We start with a 94-residue minibinder that rests three helices against its target, an acyl carrier protein from Pseudomonadota. The structures and binding effects that follow may be plausible, but all are computed and none is measured.

Here is the target: MSTTMASDISDEDILARLQQVLHDTFEIEPARVTPSAHLFTDLELDSIDAVDLAIQVQDMTGTRIKPEDFKSVRTVGDVVATVKALLDR

And here is the starting design: SREYRNFLLLTDVMTDNLDIFARLLTAQIRHPFTSEAGIEEFLETLRRALHDAIDGAPTLSDDEKRDAKVYADGAVAKQKARYQRQLAAALAAQ

Structure prediction before any mutation:
Amino acid sequence: MSTTMASDISDEDILARLQQVLHDTFEIEPARVTPSAHLFTDLELDSIDAVDLAIQVQDMTGTRIKPEDFKSVRTVGDVVATVKALLDR
Amino acid sequence: SREYRNFLLLTDVMTDNLDIFARLLTAQIRHPFTSEAGIEEFLETLRRALHDAIDGAPTLSDDEKRDAKVYADGAVAKQKARYQRQLAAALAAQ
């Protein structure tokens, strides 16, 4: 019997949850939140927003985020990958 | 671009001081604002923490520190407007 934690949450489910967070917290319409969307240039998040988003990802996953977890994060797709990685930790 | 460069500078400063900013932002996330005075008090605390972190950054030149502070003040102003809209919505729901 495989563990269900990683297999219960698909990329699609993570993306939908991020769309909800970005809409509710940062007033971003879900249609703008696609995997290729850049957090700064496309979604216009500033540095405070980026760190706030990192904290909400920490809450989603129950896993503490370290600086190295998001130093290379640029797009929504990168955030999805980060969420998956944190859930596997 | 210059805006993107300042975004990266401030983000790096904040992540180098992540324990401080995570503590501040987590407390605010869990305790929605109930007054304009509460918004102003939090944002002045956040602004001071951002300026102190910028000043303590060993790899930034004086010009980079100045630019990062201007960018940080703009980001704080954007947050203020967002919190004010959230407060107005919460009061209207009462």
């Amino acid at each position: 019997m495989s563990t269900t934690m990683a297999s219960d949450i698909s990329d699609e489910d993570i993306l939908a949850r991020l769309q909800q967070v970005l809409h509710d917290t940062f007033e971003i319409e879900p249609a703008r939140v696609t995997p290729s969307a850049h957090l700064f240039t496309d979604l216009e998040l500033d540095s405070i927003d980026a760190v706030d988003l990192a904290i909400q990802v920490q809450d989603m996953t129950g896993t503490r985020i370290k600086p190295e977890d998001f130093k290379s994060v640029r797009t929504v797709g990168d955030v999805v990958a980060t969420v998956k990685a944190l859930l596997d930790r | 671009s210059r805006e993107y460069r300042n975004f990266l500078l401030l983000t790096d400063v904040m992540t180098d001081n992540l324990d401080i900013f995570a503590r501040l932002l987590t407390a605010q996330i869990r305790h929605p604002f109930t007054s304009e005075a509460g918004i102003e008090e939090f944002l002045e605390t956040l602004r001071r923490a951002l300026h102190d972190a910028i000043d303590g950054a060993p790899t930034l030149s004086d010009d980079e520190k100045r630019d990062a502070k201007v960018y940080a003040d703009g980001a704080v102003a954007k947050q203020k407007a967002r919190y004010q809209r959230q407060l107005a919505a919460a009061l209207a729901a009462q």

The binder's first helix runs from the target's F40, past S47, to V51 and I55. The second lays two leucines, L46 and L50, against target I48. The third also meets I48, and offers lysine and arginine to the target's acidic D49 and E27. Each trial alters the best design so far, which we call the template, and is judged against it.

Trial 1 changes L to P at position 8 and T to W at position 11, and predicted affinity decreases. The tryptophan reaches target A50, F70 and K71, but gives up threonine's hydrogen bond to target S47. Position 8 has no lasting contact either way, yet proline tends to disrupt a helix, so either change could be responsible.

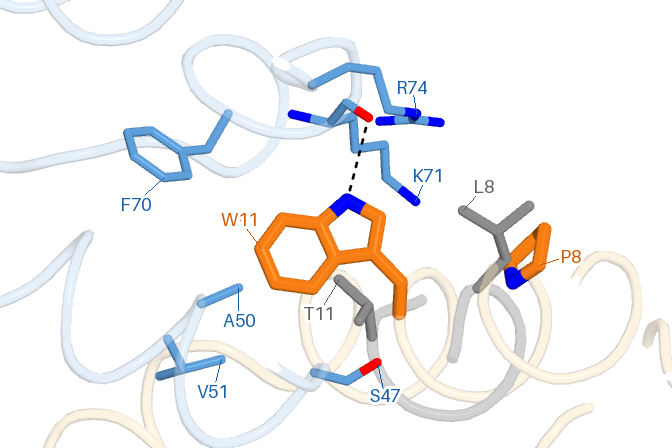
T to W at 11 and L to P at 8 near target S47, F70 and K71, with old side chains gray, new ones orange and target residues blue. Only one of the repeated predictions is pictured each time, with dashes for its possible hydrogen bonds; the text follows the consensus of the predictions, so the two can differ.

In trial 2, L to F at position 8 and D to E at position 19 leave computed binding about level. The new ring leans on target R74, with no evident benefit, while neither acid at 19 holds a partner.

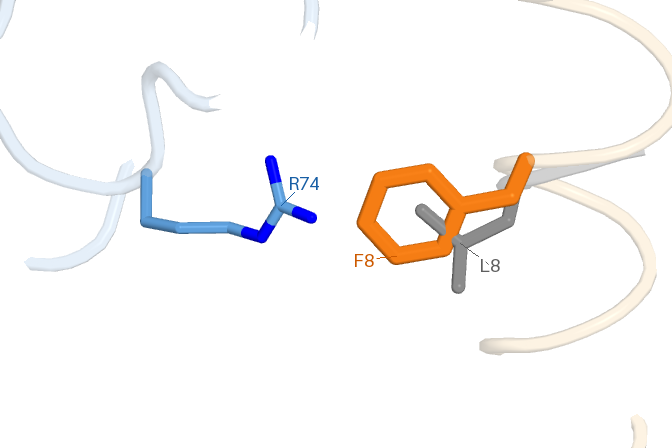
L to F at 8, beside target R74.

Trial 3 pairs D to N at position 12 with Q to I at position 79, and the predicted effect is roughly neutral. A salt bridge to target K71 and a hydrogen bond to target D49 disappear. New contacts elsewhere, including a salt bridge from binder D19 to target R64, may compensate.

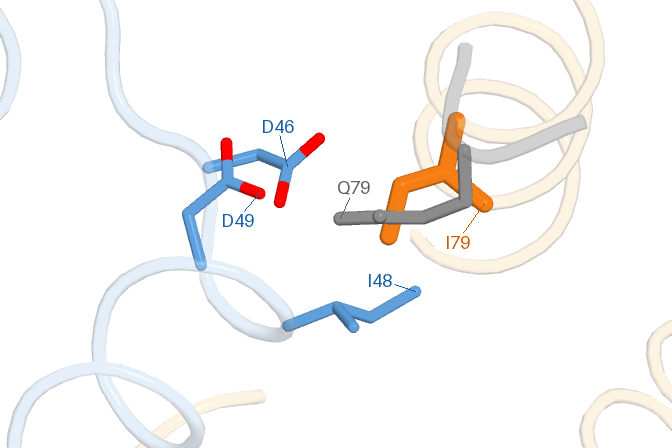
Q to I at 79, near target I48 and D49.

With F to Y at position 7 and D to N at position 16, trial 4 is predicted to bind better. Tyrosine keeps the ring's contacts with target F40, D46, S47 and A50, while asparagine gives up a salt bridge to target K71. Binder T15 and L18 now reach target P67 and I65, respectively, so the helix may sit more snugly, though we cannot credit either change alone. This becomes the template.

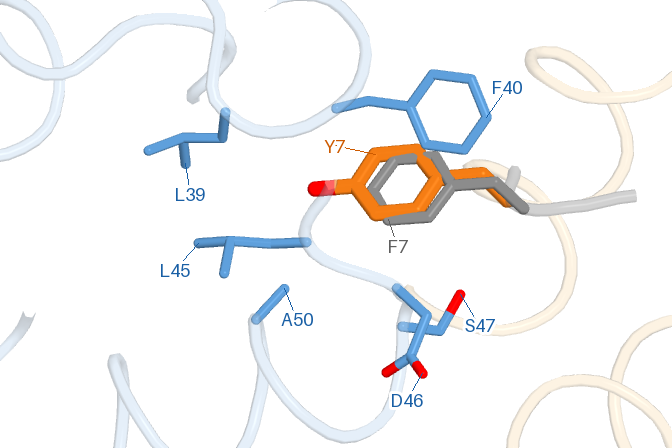
F to Y at 7, among target F40, D46, S47 and A50.

Trial 5 makes Y to L at position 4 and A to K at position 75, and computed binding goes down sharply. Leucine loses tyrosine's packing against target F40 and its hydrogen bond to R74. Lysine forms a salt bridge with target D46 but loses alanine's contact with I48, perhaps because this spot suits a small residue.

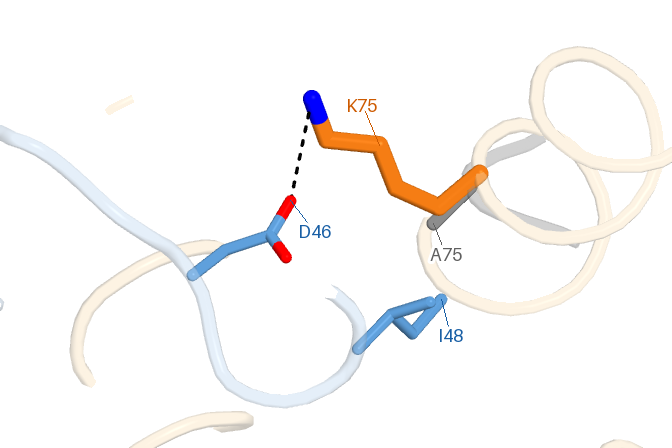
A to K at 75 near target D46 and I48, with the old binder laid onto the new pose.

In trial 6, Y to H at position 7 with Q to L at position 79 is computed to be unfavorable. Histidine adds hydrogen bonds to target S47 but no longer reaches A50. Leucine only grazes target I48 and cannot hydrogen-bond to D49. The added polar contacts apparently do not cover the losses.

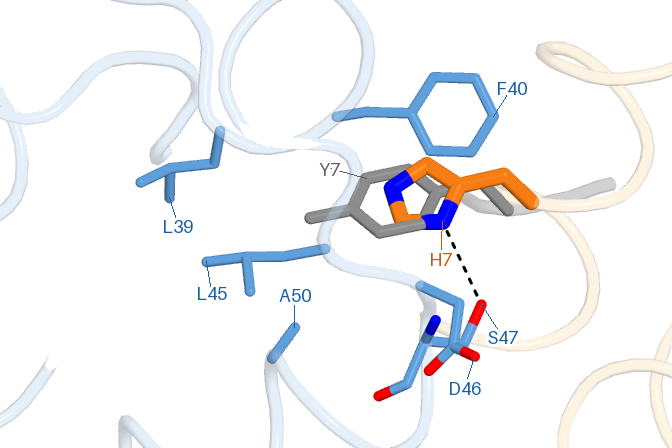
Y to H at 7, near target F40, S47 and A50.

Trial 7 brings T to A at position 11 and Q to R at position 79, and predicted affinity hardly moves. Alanine lacks the hydroxyl that bonded to target S47, while arginine forms salt bridges with target D49 and D52. A loss and a gain may be cancelling.

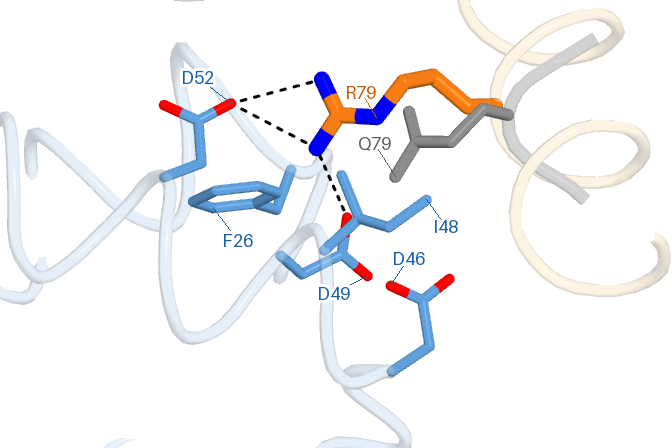
Q to R at 79, near target I48, D49 and D52.

For trial 8, Y to T at position 7 and N to I at position 16, the predicted effect is negative. Threonine still touches target F40 but seems too short to cover D46, S47 and A50 as the ring did. Isoleucine loses what was only a glancing contact with target P67.

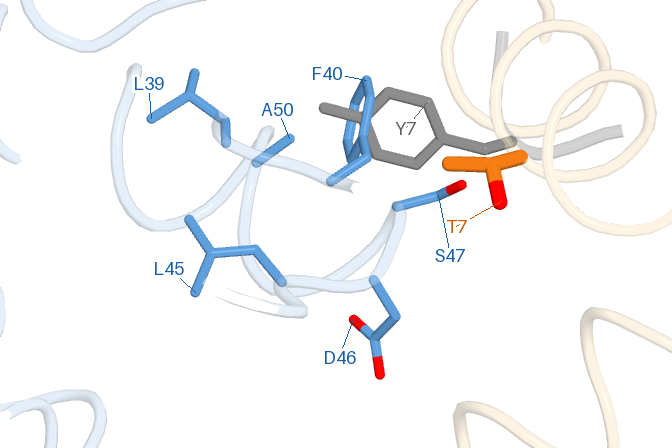
Y to T at 7, near target F40, D46, S47 and A50.

Trial 9 changes Y to I at position 4 and A to Y at position 75, and is predicted to bind far worse. Isoleucine stays against target F40 but cannot hydrogen-bond to R74. The new tyrosine bonds to target D46 and the backbone of I48, yet binder L46 comes away from that isoleucine, suggesting that bulk at 75 disturbs nearby packing.

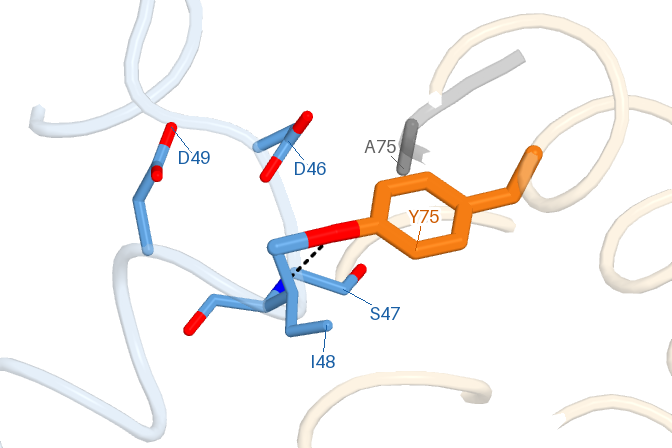
A to Y at 75, beside target D46 and I48.

In trial 10, with D to L at position 19 and L to H at position 50, predicted affinity decreases steeply. The template's D19 has a salt bridge to target R64, which leucine cannot keep. Histidine still meets target I48, but a polar ring is probably a poor partner for it, and binder L46 again loses contact there.

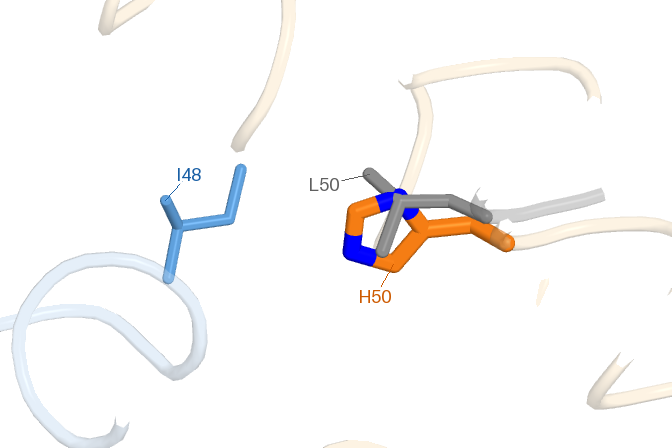
L to H at 50, beside target I48.

Trial 11, Y to Q at position 4 and L to Q at position 10, is computed to be strongly unfavorable. The glutamines still touch target F40 and S47, respectively, but the hydrogen bond to target R74 is gone. So are those from binder Y7 and T11 to target S47, which hints that the first helix has shifted.

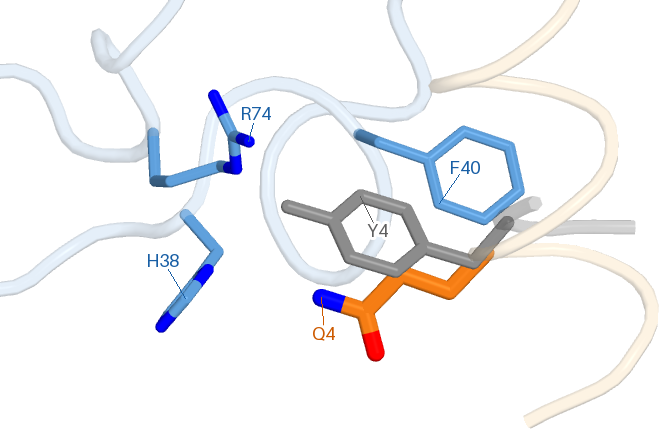
Y to Q at 4, near target H38, F40 and R74.

Trial 12 takes L to E at position 10 and I to M at position 29, and computed binding goes down. Methionine loses a faint contact with target D52. Glutamate remains against target S47, but the same hydrogen bonds to that serine vanish, so leucine at 10 may help hold them in place.

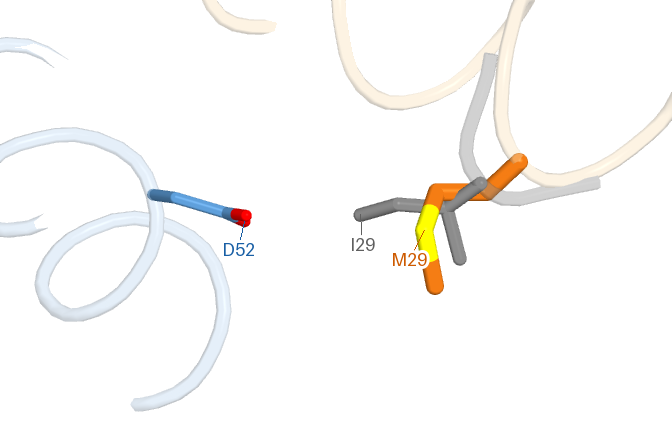
I to M at 29, near target D52.

In trial 13, Y to S at position 7 and L to F at position 10 have a large negative predicted effect. Serine merely brushes target S47, and binder Y4 also lets go of target F40 and R74. Phenylalanine adds contact with target I48, but apparently cannot stand in for the ring at 7.

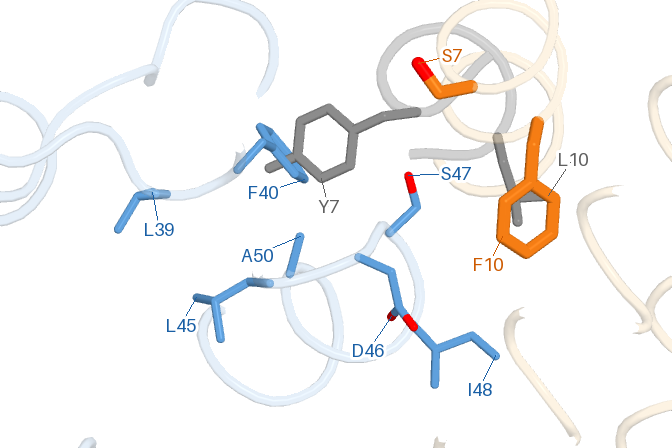
Y to S at 7 and L to F at 10, near target F40, S47 and I48.

Trial 14 combines T to Q at position 15 with R to H at position 82, and is predicted to bind worse. Glutamine adds contact with target F70. Histidine bonds to the backbone of target T25, but loses arginine's packing against F26 and its salt bridge to D49, plausibly the costlier part of the exchange.

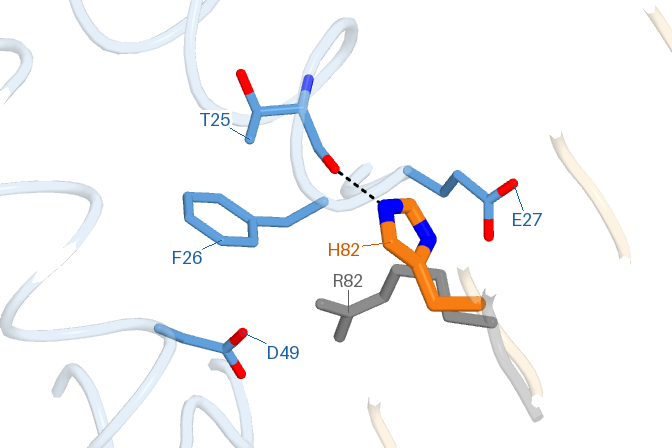
R to H at 82, near target T25, F26 and D49.

With L to R at position 50 and Q to F at position 79 in trial 15, computed binding goes down a long way. Arginine bonds to target S47, while binder Y7 and T11 lose their bonds to it. Phenylalanine touches target D49 without glutamine's hydrogen bond. A charge beside the target's nonpolar I48 probably adds to the cost.

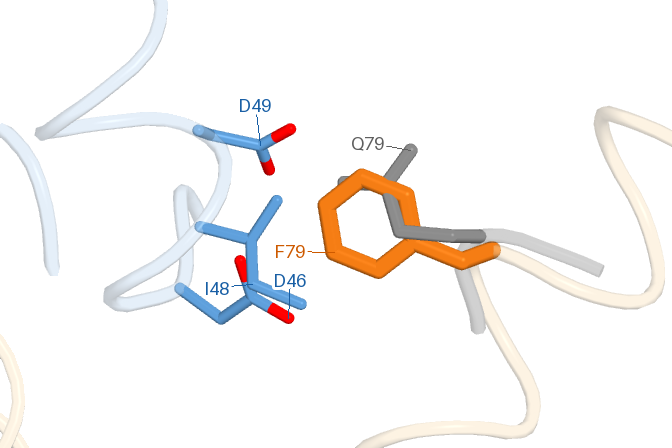
Q to F at 79, near target D46, I48 and D49.

Trial 16 changes T to L at position 15 and L to I at position 18, and predicted affinity increases. Where threonine touched only target P67, leucine also reaches V51, F70 and K71, and likely fills this largely nonpolar patch better. Position 18 trades target I65 for I55 and may contribute too. Both changes go into the template.

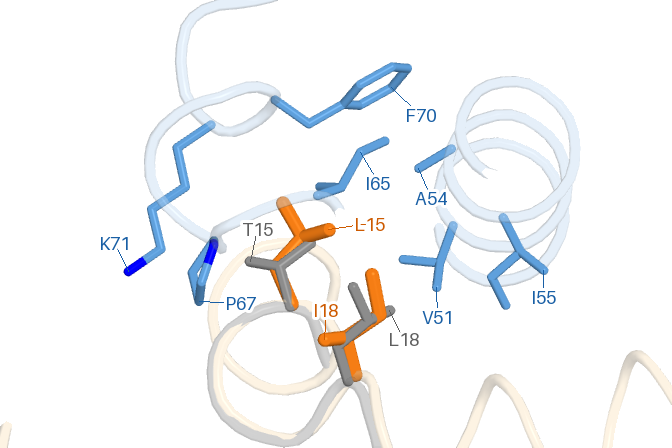
T to L at 15 and L to I at 18, near target V51, I55, P67 and F70.

Trial 17 repeats T to A at position 11 and Q to R at position 79 on this template, and computed binding is essentially unchanged. Once more, hydrogen bonding to target S47 is exchanged for salt bridges with D49 and D52.

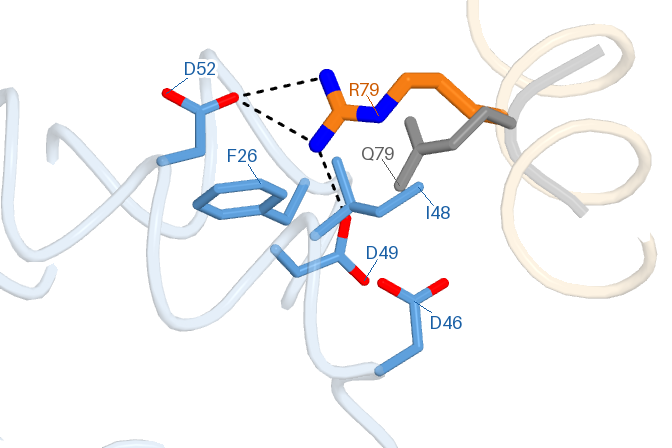
Q to R at 79, beside target D49 and D52.

In trial 18, L to T at position 10 with I to D at position 18 is computed to be unfavorable. Threonine still touches target S47, but aspartate leaves target I55, as we might expect of a charge facing a nonpolar surface. Binder L15 and N16 also lose hold of target K71.

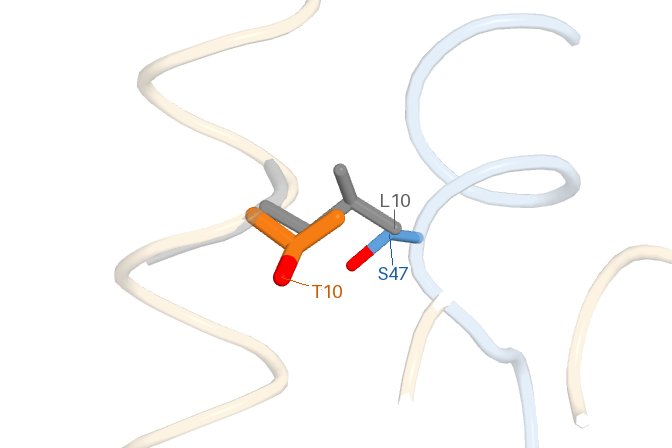
L to T at 10, beside target S47.

Trial 19 makes L to V at position 8 and L to I at position 25, and predicted affinity stays about the same. Valine drops a marginal contact with target R74, and isoleucine lies against target D52 and I55 just as leucine did.

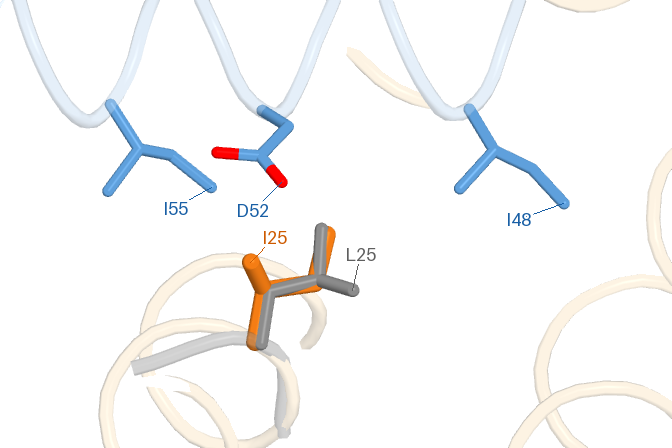
L to I at 25, near target I48, D52 and I55.

The best design overall is therefore the template from trial 16, predicted to bind far better than the start, with a confidently modelled interface. It carries F to Y at position 7, T to L at position 15, D to N at position 16 and L to I at position 18.

Its sequence is: SREYRNYLLLTDVMLNNIDIFARLLTAQIRHPFTSEAGIEEFLETLRRALHDAIDGAPTLSDDEKRDAKVYADGAVAKQKARYQRQLAAALAAQ

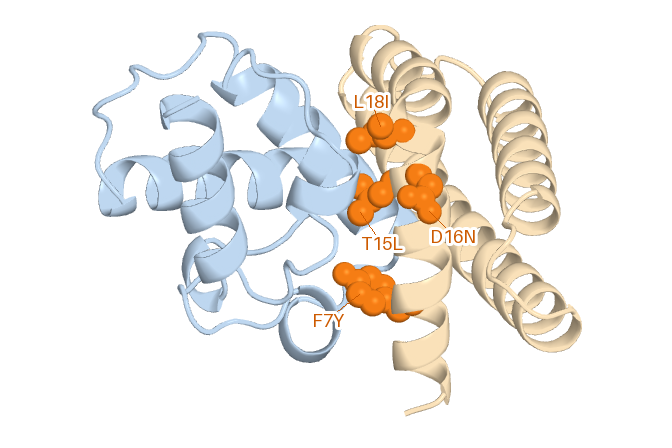
The final complex, with the target pale blue, the binder pale orange and side chains that differ from the start as orange spheres.

So what does this target want? The changes came in pairs, so our reading of any one position is an inference. Near target F40, the predictions favor aromatic binder residues: tyrosine at 4, which also bonds to target R74, and a large ring at 7. They favor leucine at 10, beside the hydrogen bonds to target S47, and nonpolar side chains at 15 and 18 for the surface formed by target V51, I55, P67 and F70.

Around target I48, they favor leucines at binder positions 46 and 50 and a small residue at 75, with arginine at 82 to meet target D49. Positions 8, 25 and 79 appear to allow some variety. The predictions argue against proline in the first helix, smaller residues at 4 or 7, bulk at 75, and polar or charged side chains at 10, 18 or 50, even when such a change brings a new hydrogen bond or salt bridge.